# Side-chain swaps in a nanobody against flavin reductase

Target, flavin reductase: MTTHGPVLPMWSCGGCGGPWPCATRRHELRAEFAGTPVSLALYMGSYLVWAAEDLTWVPAGLLHRRFLGWVR

Starting nanobody, numbered sequentially along the chain: QVQLVESGGGLVQPGGSLRLSCAASGFTSSKYDMGWYRQAPGKQRELVARFFSFGTTIYADSVKGRFTISGDNAKNTVYLQMNSLKPEDTAVYYCNANELIRGSGGGIYHYWGQGTQVTVSS

Folding the sequences together gives this model.
Amino acid sequence: MTTHGPVLPMWSCGGCGGPWPCATRRHELRAEFAGTPVSLALYMGSYLVWAAEDLTWVPAGLLHRRFLGWVR
Amino acid sequence: QVQLVESGGGLVQPGGSLRLSCAASGFTSSKYDMGWYRQAPGKQRELVARFFSFGTTIYADSVKGRFTISGDNAKNTVYLQMNSLKPEDTAVYYCNANELIRGSGGGIYHYWGQGTQVTVSS
């Protein structure tokens, strides 16, 4: 469980106020999915699907980088 | 108020099977993911499997090919079919859910079940 979850519809981090996933959340997720980067990518890709419904003005490439570019 | 109702644990011999279920009562959203973490004595809690309401499934490498997670979105329920069980699978299995709620106060809300014991022993 984390206090660094997204606040909708802007998908800002509820813990630190920056764009979700924040640095803290990325660290937590890397630890949770240690050794399973494909699973982490699926997890983050699934949340990207939901975020894209809210962040309709953000180019898809930037959203992809934001949600998946830090996964390995 | 959301509650996770878990069932299906128990004692089984190596090579056996068990089926866990977890039902969310009180969800107001059709967008969620649910699944299990497990924790053995003296070890850190680890991911087992997750089901996203739009159909995506995720597995830990240690259970791939032996465990299958599935969902019934009409009942907000997920099932974990555990086959070819090993002593190393012995743990308390905790259902966990993330509910995505839009609107005033929107966000992702997290819920935990009480856990169910799975024991694999001859």

All structures and effects described here were computed by a structure prediction model and may differ from real binding.

## Y32L

Carrying Y32L, the binder was predicted to form a weaker interaction with the target than the current lead, which was still the starting design. The CDR1 tyrosine only grazed target W50, as did the smaller leucine. Elsewhere, binder D33 came to rest against W50, while binder Y59 lost its backbone hydrogen bond to target S39. With so little changed at the swap itself, the tyrosine may have mattered more for supporting its loop than for touching the target.

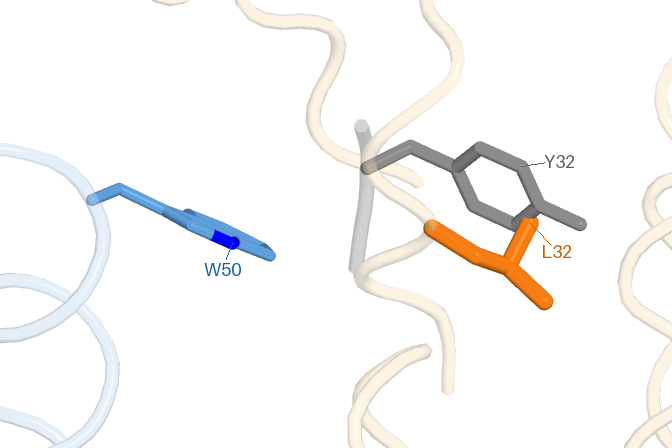
Y32L is shown near target W50, with the old side chain in gray, the new one in orange and target residues in blue. Dashes in these pictures mark polar contacts in a single prediction; the text follows the consensus of the predictions, so the two can differ.

## F54H and L100F

The pair F54H and L100F was predicted to underperform the current lead. In CDR2, histidine kept the phenylalanine's contacts with target S46 and W50, reached V49 and hydrogen-bonded to the S46 backbone. In CDR3, F100 kept the leucine's contacts with target L8, W11 and W50 and added Y47.

However, binder R102 lost its hydrogen bond to the target's W50 backbone and its salt bridge with E53, and binder G106 lost its backbone bond to target L8. A bulkier residue may have displaced CDR3, although the cost could not be assigned to either swap.

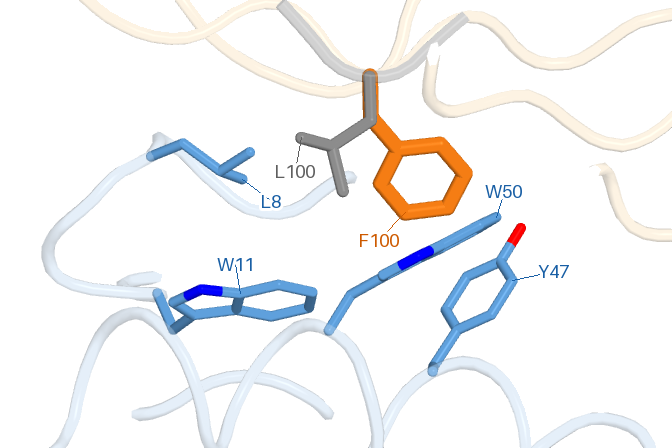
L100F is shown with target L8, W11, Y47 and W50.

## G106N

The G106N mutant was predicted to be roughly affinity-neutral, and the current lead was retained. The CDR3 glycine had formed a backbone hydrogen bond with target L8, whereas asparagine only brushed target P6 and V7. Binder R102 also lost its bond to the target's W50 backbone. Both bonds therefore seemed dispensable, perhaps because bonds at an exposed edge compete with water.

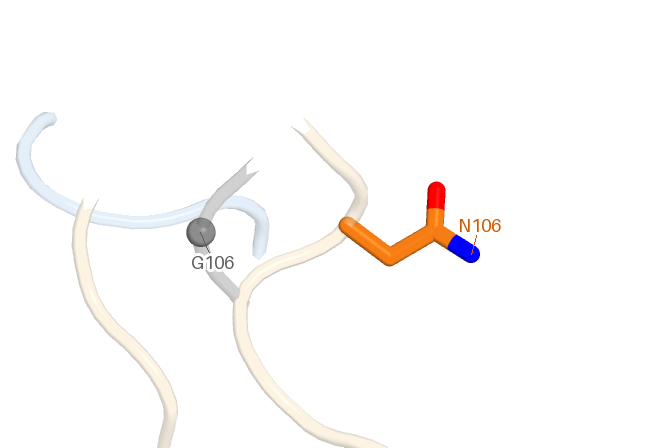
G106N is shown with the old binder laid onto the new pose and no target residue close enough to draw.

## R50I and L100F

With R50I and L100F, the binder's predicted interaction was far weaker than that of the current lead. Isoleucine in CDR2 lay against target Y43, as arginine had, and F100 again added target Y47 to its contacts. Hydrogen bonds from binder N98 to target Y47 and from binder R102 to the target's W50 backbone disappeared.

Arginine can lay its flat, charged end over an aromatic ring, which isoleucine cannot imitate. That might explain the larger drop than in the earlier L100F pair, but neither swap was tested alone.

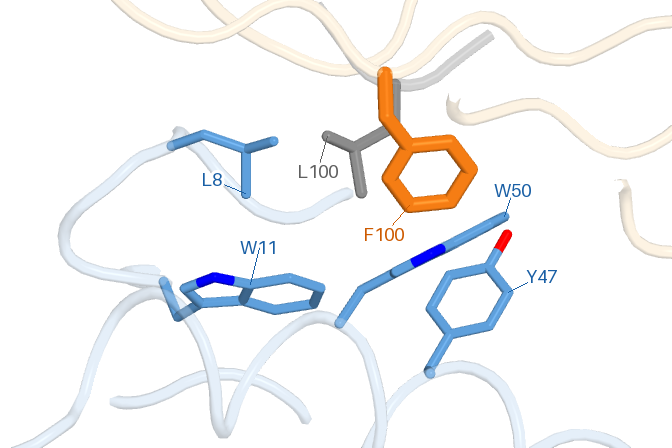
L100F is shown among target L8, W11, Y47 and W50.

## I58L and N98Y

Together, I58L and N98Y were predicted to fall short of the current lead. In CDR2, leucine preserved the isoleucine's contacts with target L42 and Y43 but lost S39. In CDR3, tyrosine traded the asparagine's hydrogen bond to target Y47 for packing against P6 and Y47.

CDR3 contacts also shifted. Binder G103 replaced G106 as the backbone partner of target L8, binder L100 reached target Y47, and binder R102 moved against L8, giving up its bonds to W50 and E53. The large tyrosine may have rearranged the loop, though its effect could not be separated from that of I58L.

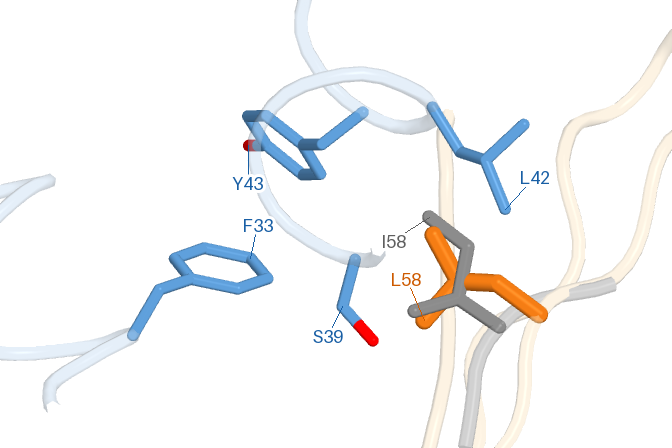
I58L is shown with target F33, S39, L42 and Y43.

## L100M

The L100M mutant was predicted to be affinity-reducing. Methionine touched the same target residues as leucine: L8, W11 and W50. Binder R102 lost its bond to the target's W50 backbone, but that had been tolerated with G106N. More plausibly, compact, branched leucine fitted this hydrophobic cluster better than flexible methionine, a reading also consistent with both phenylalanine variants.

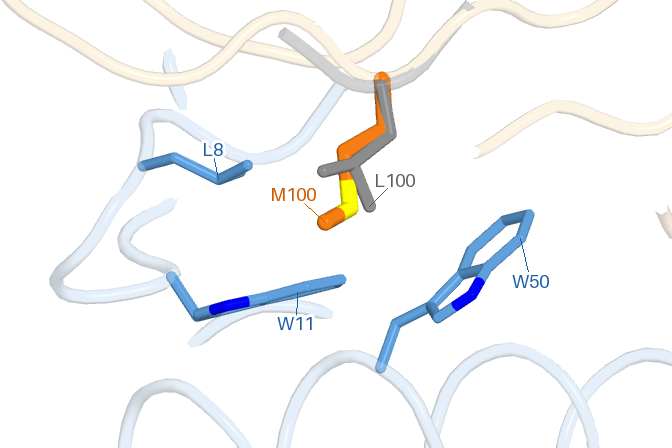
L100M is shown with target L8, W11 and W50.

## I108L

Carrying I108L, the binder was predicted to interact more strongly than the current lead, and this variant took its place. Both CDR3 side chains lay against target P6 and Y47, while nearby binder H110 gained contact with target T2. Leucine branches one carbon farther from the backbone than isoleucine, which may have let it settle more comfortably against the proline and tyrosine rings.

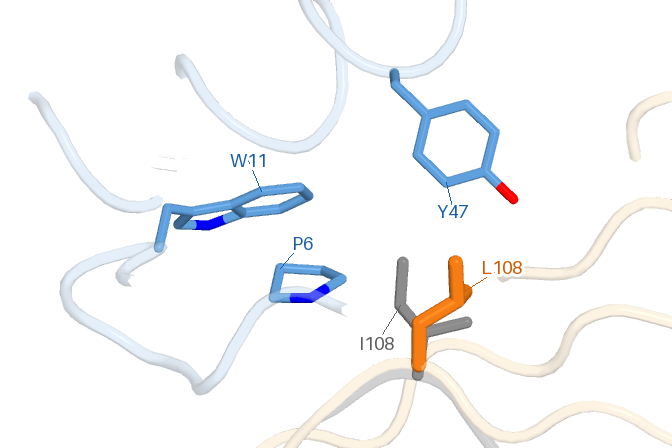
I108L is shown with target P6, W11 and Y47.

## D33A and L108F

The combination of D33A and L108F was predicted to perform far below the current lead. Alanine in CDR1 removed the aspartate's hydrogen bond to target Y47 and only skimmed W50. F108 kept target P6 and Y47, added G5 and formed a backbone hydrogen bond with P6.

Meanwhile, binder N98 lost a hydrogen bond to target Y43, and binder R102 lost its links to target W50 and E53. Depriving these target tyrosines of polar partners was a plausible cost, but the phenylalanine's bulk could also have contributed.

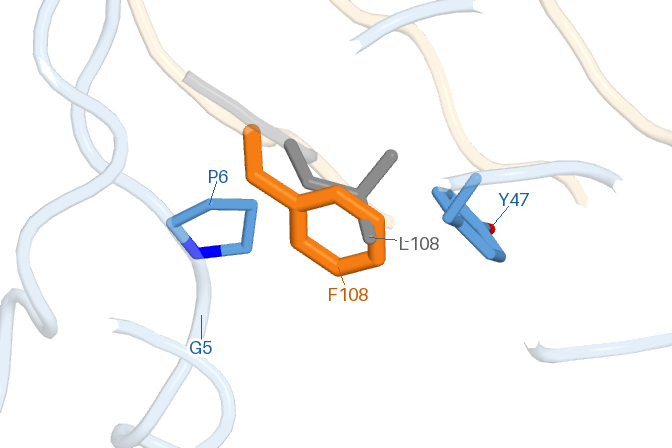
L108F is shown with target G5, P6 and Y47.

## I58Y

The I58Y mutant was predicted to be strongly affinity-reducing. Isoleucine had nestled against S39, L42 and Y43 on a target helix. With tyrosine, the complex could not be modelled reliably, so its new contacts were unknown. The long, rigid ring was probably a poor fit where a compact aliphatic group had sat.

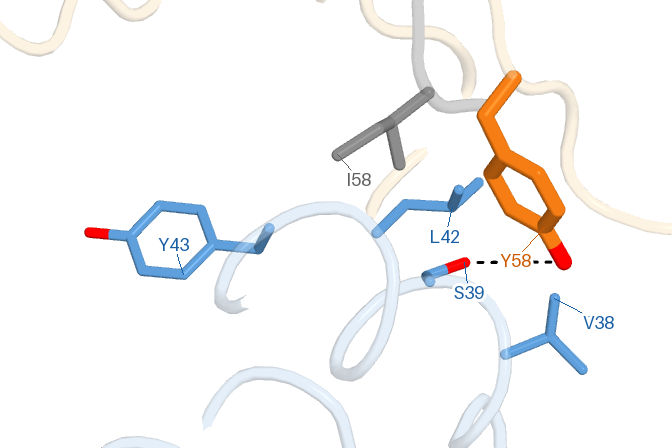
I58Y is shown with target V38, S39, L42 and Y43.

## K31M

With K31M, the binder's predicted interaction about matched that of the current lead, so lysine stayed. In CDR1, lysine had lain against target W50 and formed a salt bridge with E53. Methionine kept only the W50 contact, while binder R102 gained packing against target E53. The charge seemed replaceable when a similarly long, flexible chain still covered the tryptophan.

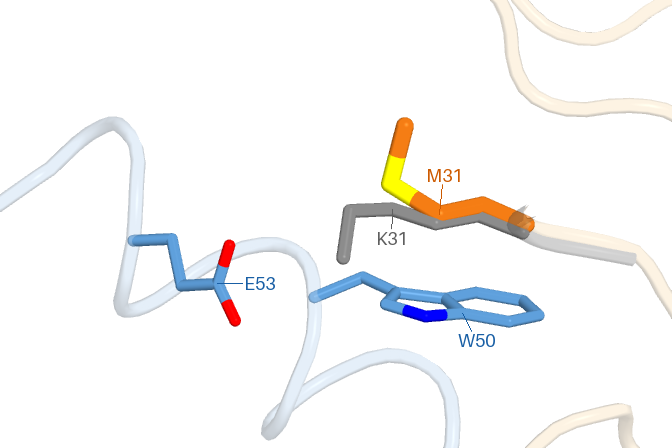
K31M is shown with target W50 and E53.

## K31S and I58H

The swaps K31S and I58H were predicted to leave the binder far behind the current lead. No trustworthy binding arrangement emerged, so new contacts could not be read. Serine was probably too short to replace lysine against target W50 and E53, and histidine put a polar ring where isoleucine had met target S39, L42 and Y43. The result resembled that of I58Y, but either swap could have been responsible.

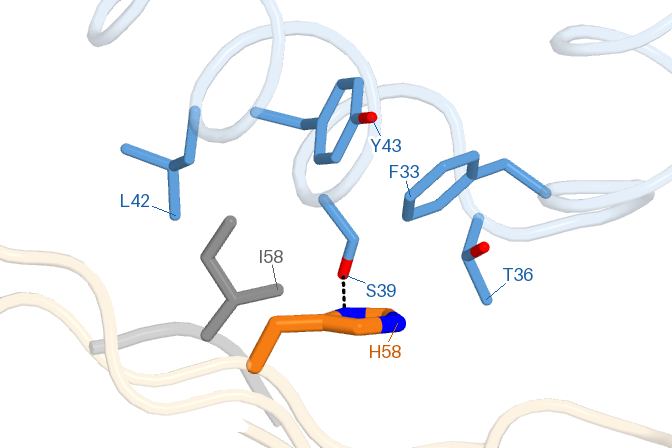
I58H is shown with target F33, T36, S39, L42 and Y43.

## G107D

The G107D mutant was predicted to lower affinity. The CDR3 glycine had lightly touched target P6 and L8, while aspartate found no consistent partner. The backbone bond to target L8 passed from binder G106 to G103, binder L108 gained target T2 and G5, and binder R102 lost its links to target W50 and E53. Glycine permits backbone angles that other residues resist, so the swap may have forced a less suitable loop shape.

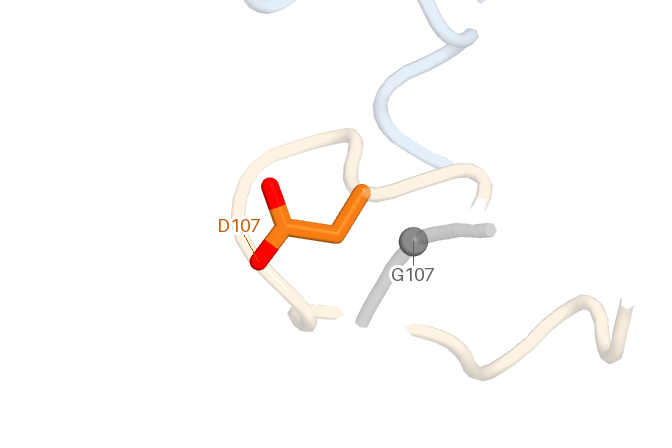
G107D is shown with the old binder laid onto the new pose and no target residue near enough to draw.

## K31I

Carrying K31I, the binder was predicted to interact far more weakly than the current lead. Isoleucine kept the contact with target W50 and lost the E53 salt bridge, while binder W112 gained contact with target M1. Methionine had lost the same bridge without evident cost, so charge alone could not explain the drop. Branching next to the backbone may have strained CDR1 or prevented a close fit along the tryptophan.

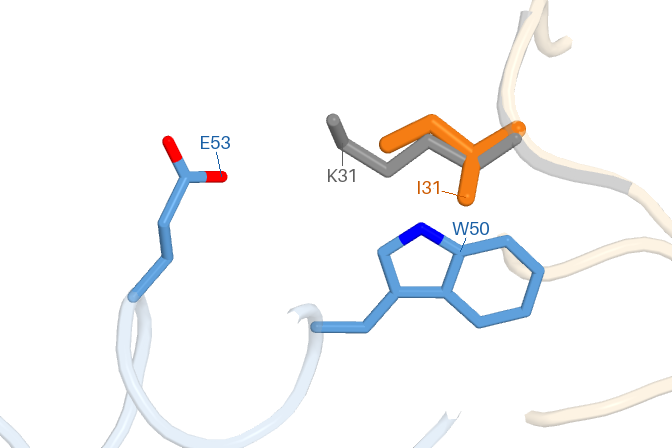
K31I is shown with target W50 and E53.

## T57A and L108I

The pair T57A and L108I was predicted to underperform the current lead by a wide margin. Alanine in CDR2 lost the threonine's faint contact with target L42. Isoleucine still touched target P6 and Y47, but binder H110 lost target T2, and binder R102 lost its bond to the target's W50 backbone. Undoing the earlier gain at position 108 probably explained part of the drop. Threonine may also have supported CDR2, although its contacts offered little evidence.

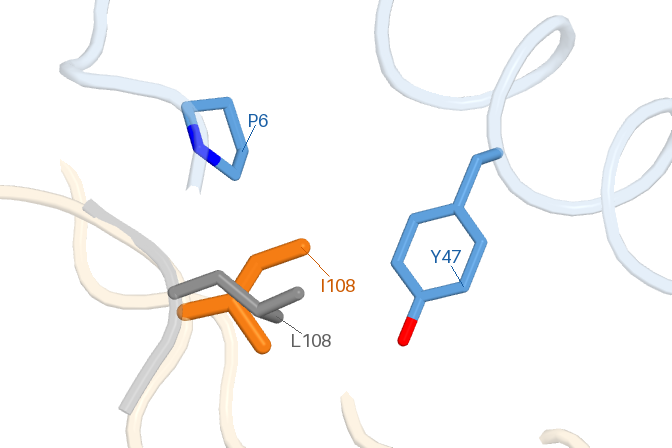
L108I is shown with target P6 and Y47.

## F52Q and R102S

The F52Q and R102S double mutant was predicted to be affinity-enhancing and became the current lead. In CDR2, phenylalanine had pressed against target Y43, S46, Y47 and W50, whereas glutamine only lightly touched Y43, S46 and Y47. In CDR3, serine gave up the arginine's bond to the target's W50 backbone and its salt bridges with E53 and D54, merely grazing L8.

Neighboring residues made new contacts: binder S53 with target W50, binder F54 with target V49 in place of S46, and binder T56 with target L42. Binder Y59 lost its bond to target S39, and binder H110 left target T2. Removing bulk may have let CDR2 reseat along the helix, but neither swap could be credited alone.

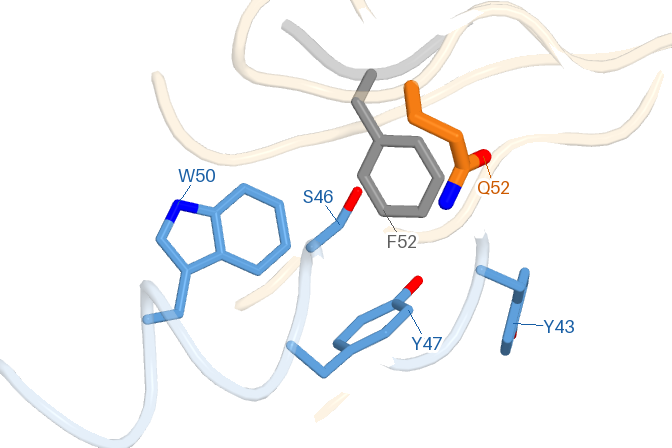
F52Q is shown with target Y43, S46, Y47 and W50.

## K31Y

With K31Y, the binder was predicted to form a weaker interaction than the current lead. Tyrosine lay against target W50 and replaced the E53 salt bridge with a hydrogen bond, while binder Q52 gained a hydrogen bond to target S46. These contacts did not explain the decline. Together with the methionine and isoleucine results, it suggested that position 31 suited a slender, flexible chain.

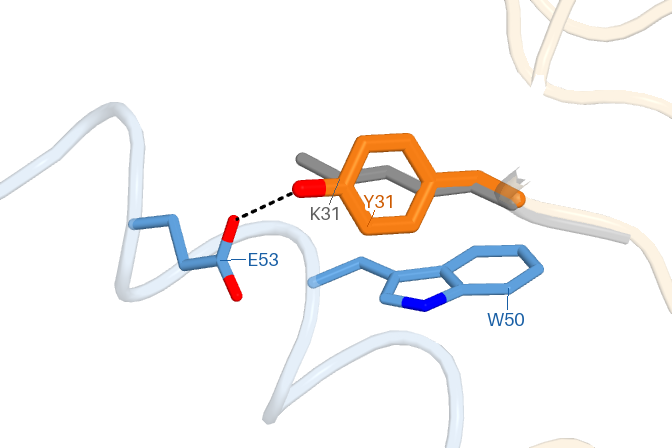
K31Y is shown with target W50 and E53.

## S53G

The S53G swap was predicted to outperform the current lead and was carried forward. The CDR2 serine had rested against target W50, while glycine only skimmed S46 and W50. Its neighbors engaged more closely: binder Q52 settled against target Y43 and hydrogen-bonded to S46, and binder F54 regained S46. Binder N98 lost its bond to target Y47. Glycine's small size and backbone freedom probably let the loop fit the helix better.

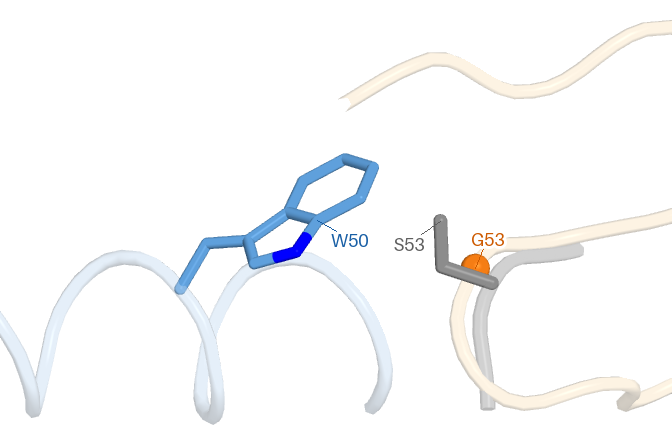
S53G is shown near target W50.

## The final design

The best design overall combined F52Q, S53G, R102S and I108L. It was predicted to bind far better than the starting nanobody, with a confidently modelled interface.

Final sequence: QVQLVESGGGLVQPGGSLRLSCAASGFTSSKYDMGWYRQAPGKQRELVARFQGFGTTIYADSVKGRFTISGDNAKNTVYLQMNSLKPEDTAVYYCNANELISGSGGGLYHYWGQGTQVTVSS

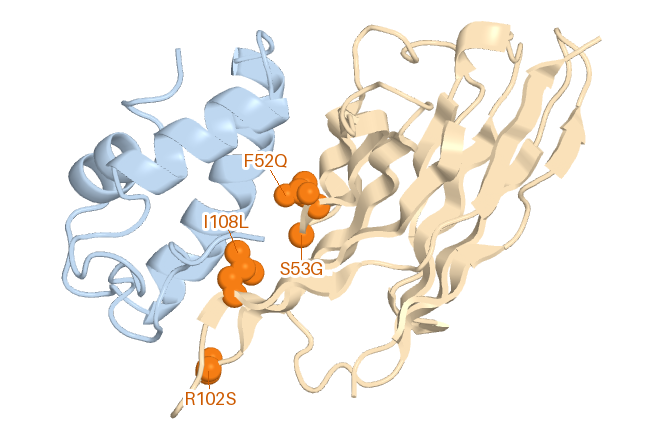
The final complex is shown with the target in pale blue, the binder in pale orange and the side chains that differ from the start as orange spheres.

## What this target wants from a binder

The predictions favored close coverage of the target's helical face from S39 to E53. Binder I58 supplied a compact hydrophobic group against target F33, S39, L42 and Y43, and both variants with a ring there fared far worse. Glycine at binder position 53 was preferred to serine, with neighboring Q52 bonding to target S46 and F54 covering S46, V49 and W50. At binder position 31, a long, unbranched side chain beside target W50 appeared to matter more than charge.

In CDR3, the predictions favored leucine at position 100, against target L8, W11 and W50, and at position 108, against target P6 and Y47. The final design also kept binder D33 bonded to target Y47, and binder R50 and N98 engaged with target Y43. Variants replacing these residues all fared worse, though always alongside another swap. Framework Y37 and L47 met target E32 and F33 but were never varied.

The predictions argued against replacing binder Y32 with leucine, G107 with aspartate, or K31 with isoleucine or tyrosine. They also gave little reason to chase extra contacts or preserve every salt bridge, since those of binder R102 were lost in a variant that improved. They favored side chains whose shapes appeared to let the surrounding loops settle against the target.